# A helical minibinder against a Streptomyces DUF3806 protein

A lone tyrosine marks this site on the DUF3806 domain-containing protein from Streptomyces, beside a patch of nonpolar side chains fringed with charges. The binder has 87 residues. All structures and binding effects here are computed and await experimental testing.

Target: MHLGSTPTASTAPRWAEDIVDVAREGARSELDYSVASLRYVDRVLGEIRDQNPPEGLMDSMLVEFGCYLGEVLVRCAGATWVDLDEGQRAGFGRGLGLRTPDGRLWDPIGAVVSWFARRSGQSAQAFVRTASVVAHR

Starting binder: SEEEKEEKVEELKNQIIEVAEDEDLSEEEKEEKIDELQDEILDILREARGNKELLNKLLEPIKELADIPGGGRALLFYFFQQVQPKQ

Initially, the binder's helix 4 lays L76, F79 and F80 against the target, with F80 reaching that tyrosine, Y40. Mutated positions always belong to the binder, and the residues they contact belong to the target.

## Design 1

K becomes V at position 63, in helix 3, where it grazes Q51 and P54. V becomes D at position 83, in the tail loop, where it rests against Y40, R43, V44 and E47.

The calculation disfavors the pair. V63 makes no lasting contact. D83 keeps Y40 and forms a salt bridge with R43, which may not repay the lost nonpolar contact.

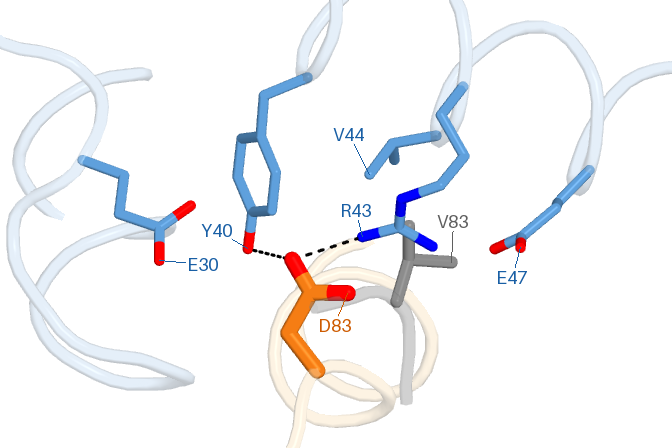
V to D at position 83 near Y40, R43, V44 and E47, with the old side chain gray, the new orange and target residues blue. Each close-up shows one of several predicted models, with close polar atoms joined by dashes; some don't hold up in repeat predictions, and the text doesn't count them.

## Design 2

Position 83 changes from V to K, again replacing the valine beside Y40. A becomes L at position 66, in helix 3, where it brushes L57.

This is a poorer predicted binder, and it sits differently. L66 still only brushes L57, while K83 loses the valine's contacts without replacing them.

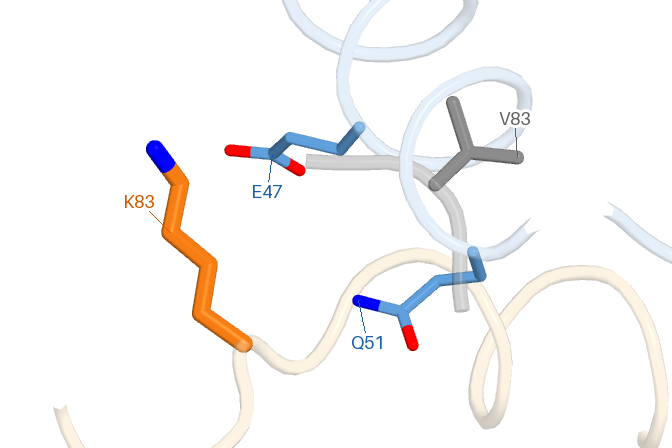
V to K at position 83 near E47 and Q51, with the old binder overlaid on the new pose.

## Design 3

I becomes N at position 68, a loop site with no regular contact. F becomes Y at position 79, where the ring lies against E47, I48 and Q51.

The predicted loss is large, and no reliable pose emerges. The added hydroxyl may be hard to accommodate, or the loop may need its isoleucine.

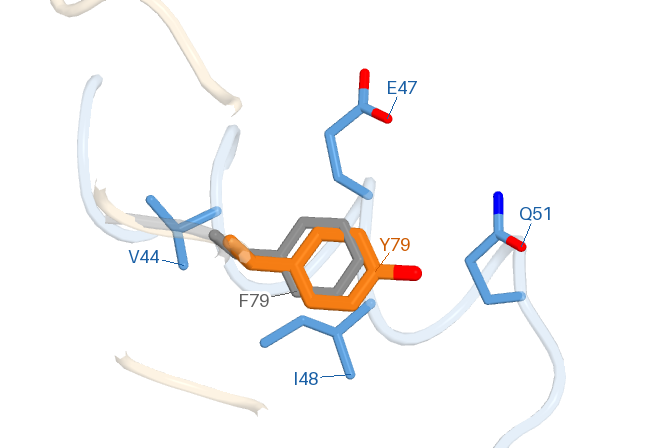
F to Y at position 79 near V44, E47, I48 and Q51.

## Design 4

Helix 4 takes R to Y at position 73, which pairs with E25, and F to Y at position 80, which nestles among I19, V22, A23, L31, Y40, V44 and F65. The tail takes P to S at position 85, against S29 and Y40.

The calculation strongly disfavors this design and cannot place it confidently. Burying a hydroxyl in a greasy pocket is one plausible cost, and losing the salt bridge another.

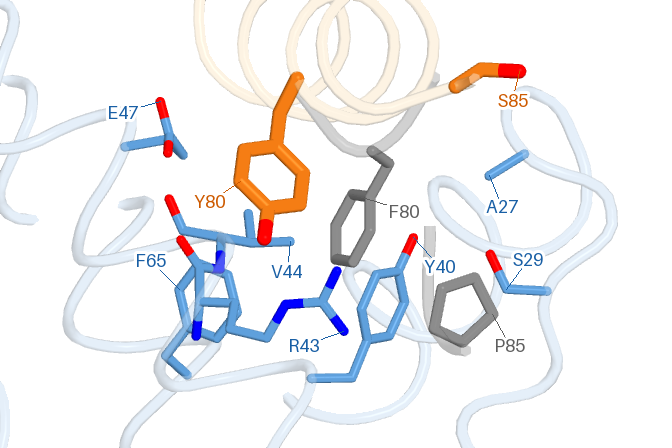
F to Y at position 80 and P to S at position 85, overlaid on the earlier pose near Y40, V44 and F65.

## Design 5

The mutations are K to R at position 63, near Q51 and P54; L to M at position 76, against I19, V22, M61 and F65; and V to L at position 83, beside Y40.

Predicted binding is essentially unchanged. R63 hydrogen-bonds to the backbone of Q51 and N52, and L83 stays against Y40, but M76 gives up V22 and F65. Gains and losses may cancel.

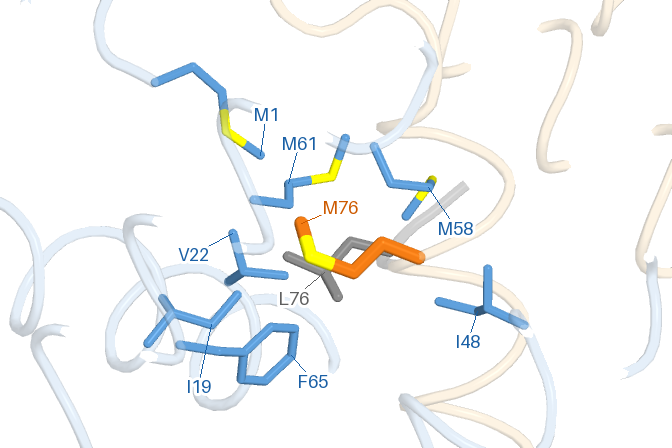
L to M at position 76 near I19, V22, M61 and F65.

## Design 6

Helix 4 takes G to K at position 72, which has no stable contact, and F to K at position 77, which lies over E25 and G26. V to D at position 83 returns.

The modelled interaction gets much stronger, and all three mutations enter the running best. K72 hydrogen-bonds to S60 and the L57 backbone, K77 touches V22, and D83 pairs with R28. The binder shifts, bringing its K52 and L55 against Q51. Since D83 also appears in the disfavored design 1, its value may depend on this arrangement.

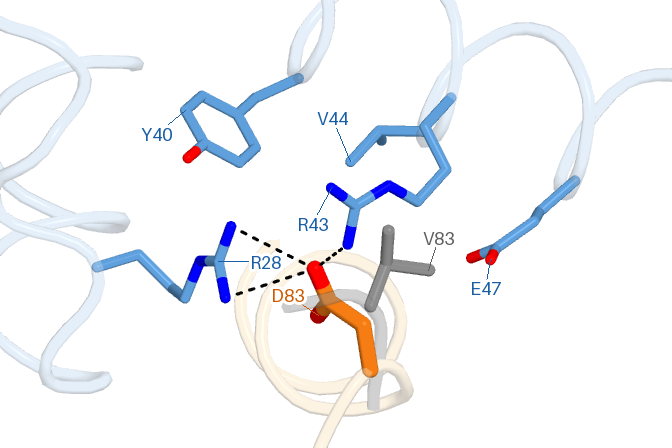
V to D at position 83 near R28, Y40 and R43.

## Design 7

L becomes N at position 42, in helix 2, without persistent target contact. L becomes I at position 75, in helix 4, against L57 and M61.

The calculation shows no clear preference, so neither is kept. N42 stays uninvolved, and I75 retains L57 but not M61. The similar nonpolar side chain appears tolerated.

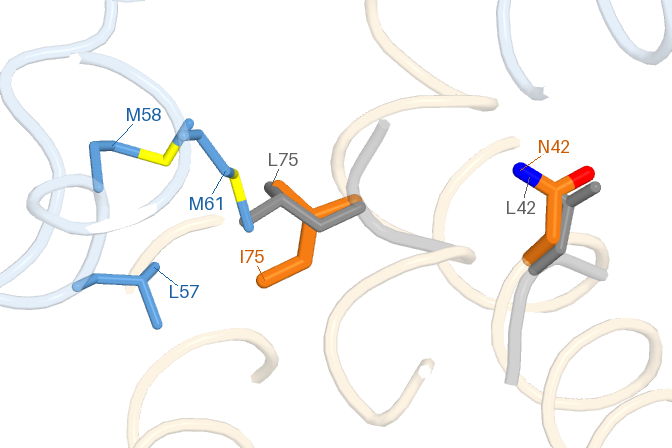
L to I at position 75 and L to N at position 42, with the target's L57, M58 and M61.

## Design 8

L becomes E at position 59, in helix 3, against P54 and L57. F becomes L at position 79, against I48 and Q51.

A large predicted loss follows. E59 keeps only P54, L79 meets I48 and L57, and the binder moves, pulling its K52 and L55 off Q51. A charge probably suits this nonpolar surface poorly, though the smaller side chain at 79 may contribute.

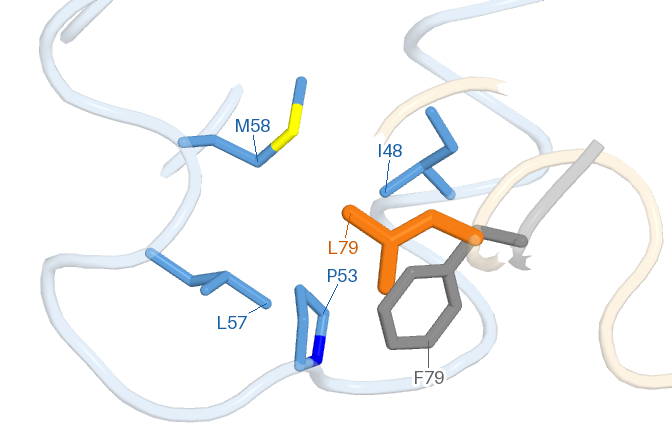
F to L at position 79 near I48, P53 and L57, with the old binder overlaid on the new pose.

## Design 9

K to V at position 63 replaces a lysine that now touches L57 and hydrogen-bonds to the E55 backbone. L to I at position 75 returns, beside L57 and M61.

This is a better predicted binder and becomes the running best. V63 touches L57, I75 holds L57 and M61, and the binder's L76 regains F65. Design 7 hints that valine matters more, perhaps because the shifted pose gives it a nonpolar partner, but no design isolates it.

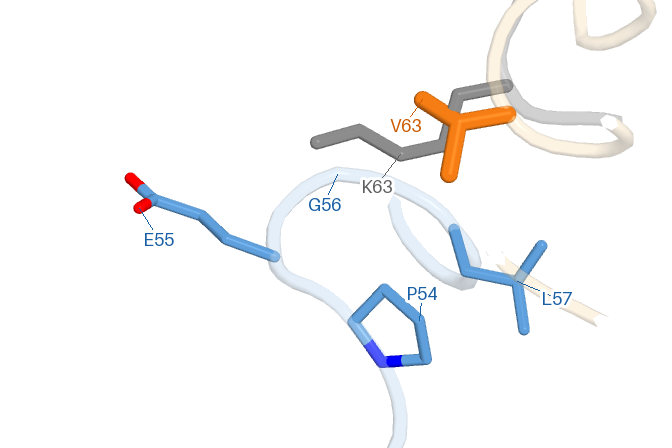
K to V at position 63 near P54, E55, G56 and L57.

## Design 10

L becomes N at position 59, against P54 and L57. K becomes I at position 77, which now forms a salt bridge with E25.

The modelled interaction gets much weaker, with no dependable pose. As in design 8, a polar residue at 59 may undo useful packing, and isoleucine cannot pair with E25.

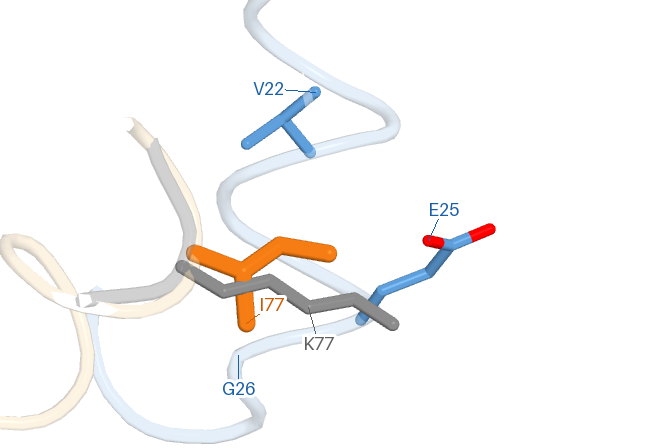
K to I at position 77 near V22, E25 and G26.

## Design 11

The mutations are E to I at position 60, in helix 3 against P54; L to V at position 76, against V22, M61 and F65; and F to N at position 80, among A23, L31, V44 and F65.

This is a far poorer predicted binder, and its placement is uncertain. Shrinking both helix 4 residues, and making one polar, probably leaves the hydrophobic patch underfilled.

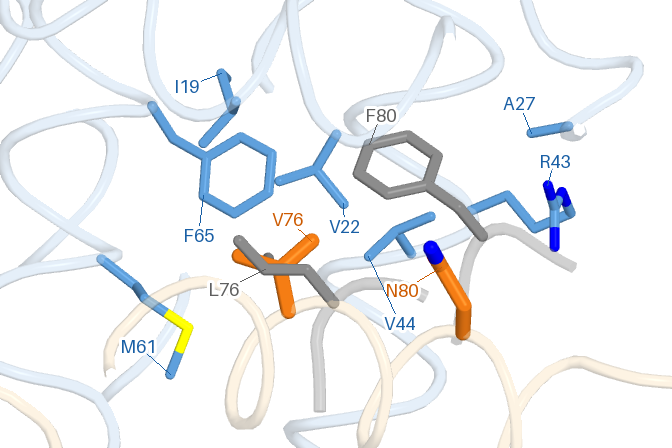
F to N at position 80 and L to V at position 76, overlaid on the earlier pose near V22, V44, M61 and F65.

## Design 12

Helix 3 takes K to A at position 52, which lies along Q51, and E to K at position 60, which touches P54.

The result is a predicted loss. A52 preserves the backbone hydrogen bond to Q51 but not the packing, and K60 merely skims P54. Thinner contact with this edge of the site may be responsible.

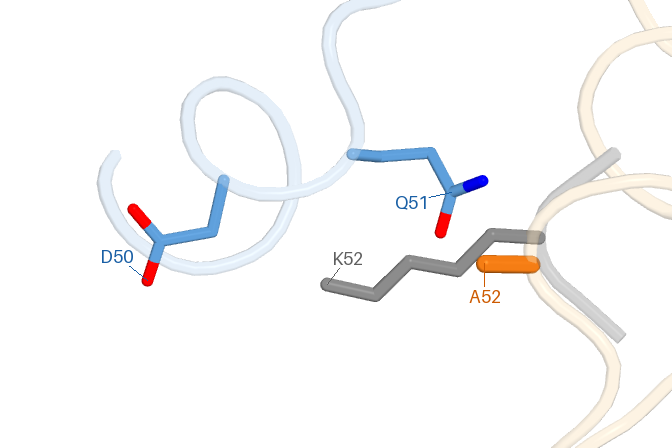
K to A at position 52 near D50 and Q51.

## Design 13

N becomes Q at position 56, in helix 3, where it hydrogen-bonds to Q51 and the backbone of Q51 and N52. V becomes K at position 63, against L57. Q becomes L at position 82, a tail residue hydrogen-bonded to E47.

The design is heavily disfavored by the calculation. Q56 keeps only its bond to N52, K63 makes glancing contacts, and L82 touches E47 without hydrogen bonding. The longer amide may fit less well, though any of these mutations could contribute.

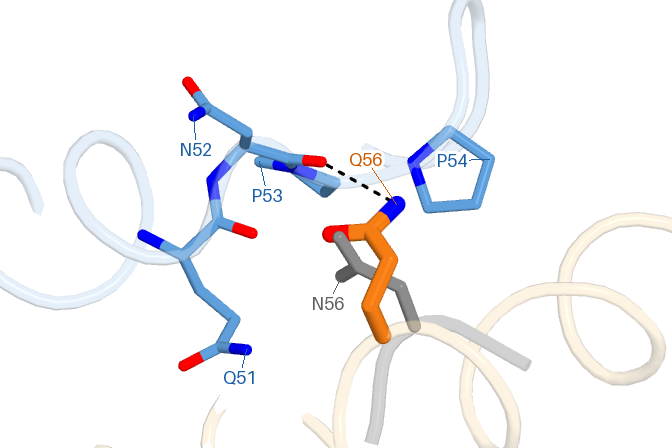
N to Q at position 56 near Q51, N52, P53 and P54.

## Design 14

R becomes L at position 73, which touches V22 and pairs with E25. Q becomes M at position 84, in the tail against R28.

The modelled interaction weakens. L73 touches E25 but cannot balance its charge, a likely cost, and M84 scarcely reaches R28. The binder also shifts, losing contacts with Q51.

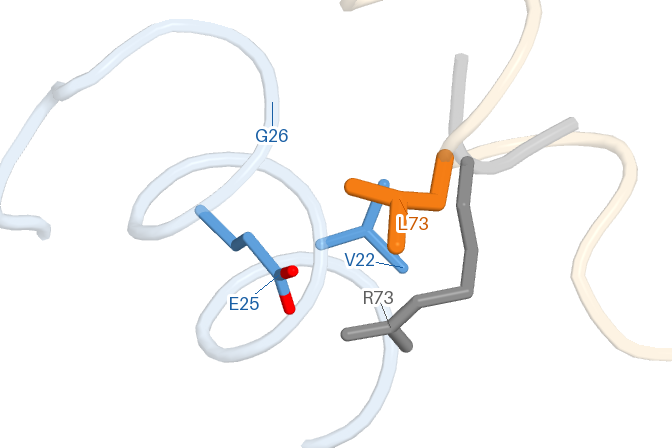
R to L at position 73 near V22, E25 and G26.

## Design 15

The mutations are D to Y at position 35, in helix 2 near the like-charged E25; L to Y at position 55, in helix 3 against Q51; and R to H at position 73, the partner of E25.

The predicted loss is large. Y35 grazes E25, Y55 loses Q51 as the binder shifts, and H73 touches E25 without a salt bridge. Any relief from repulsion seems outweighed.

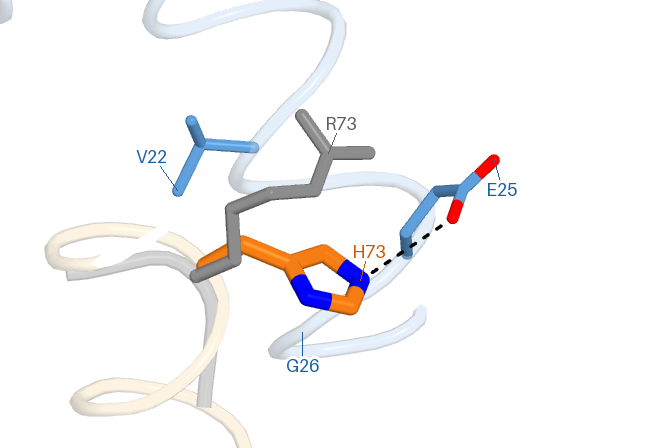
R to H at position 73 near V22, E25 and G26.

## Design 16

Helix 3 takes N to D at position 56, which bonds to Q51 and N52, and I to K at position 62, which rests against L57.

Predicted binding falls sharply, and no trustworthy pose remains. Aspartate cannot donate hydrogen bonds to backbone carbonyls as asparagine can, and lysine probably suits L57 poorly.

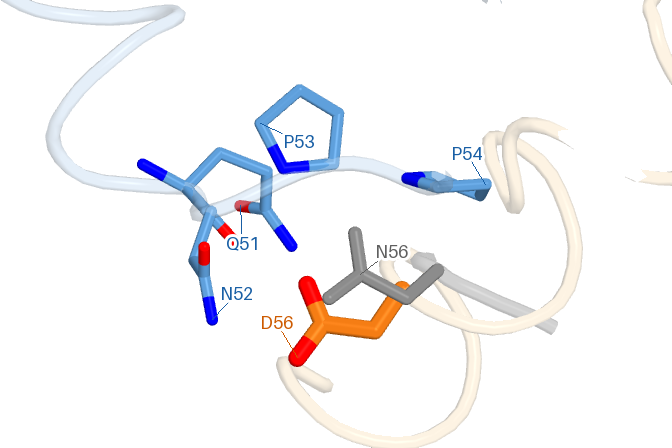
N to D at position 56, overlaid on the earlier pose near Q51, N52, P53 and P54.

## What the predictions favor

Design 9 is the overall best, a far better predicted binder than the start, with a confidently modelled interface. It carries K to V at position 63, G to K at 72, L to I at 75, F to K at 77 and V to D at 83.

Final binder: SEEEKEEKVEELKNQIIEVAEDEDLSEEEKEEKIDELQDEILDILREARGNKELLNKLLEPIVELADIPGGKRAILKYFFQQDQPKQ

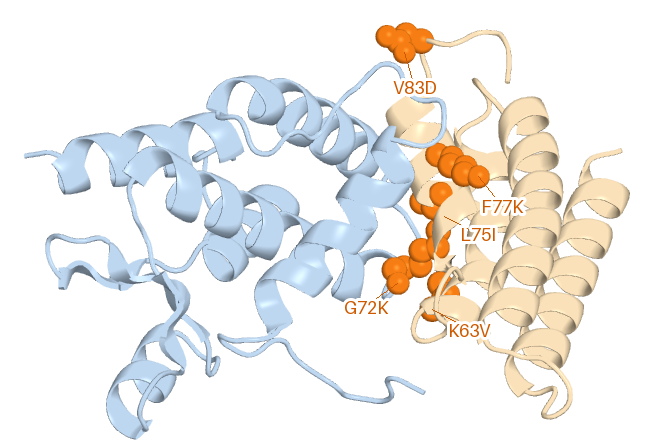
The final complex, with the target pale blue, the binder pale orange and the mutated side chains as orange spheres.

Because mutations come in groups, individual preferences are inferences. The predictions favor a nonpolar center, with the binder's L76, F79 and F80 covering the target's V22, V44, I48, M61 and F65. Aliphatic residues at binder positions 59, 62, 63 and 75 suit the target's L57.

At the edges, they favor positive side chains at binder positions 73 and 77 facing E25, and a short amide at 56, flanked by K52 and L55, engaging Q51 and N52. They argue against smaller or more polar side chains at 79 and 80, polar replacements at 59 and 62, and giving up the arginine at 73.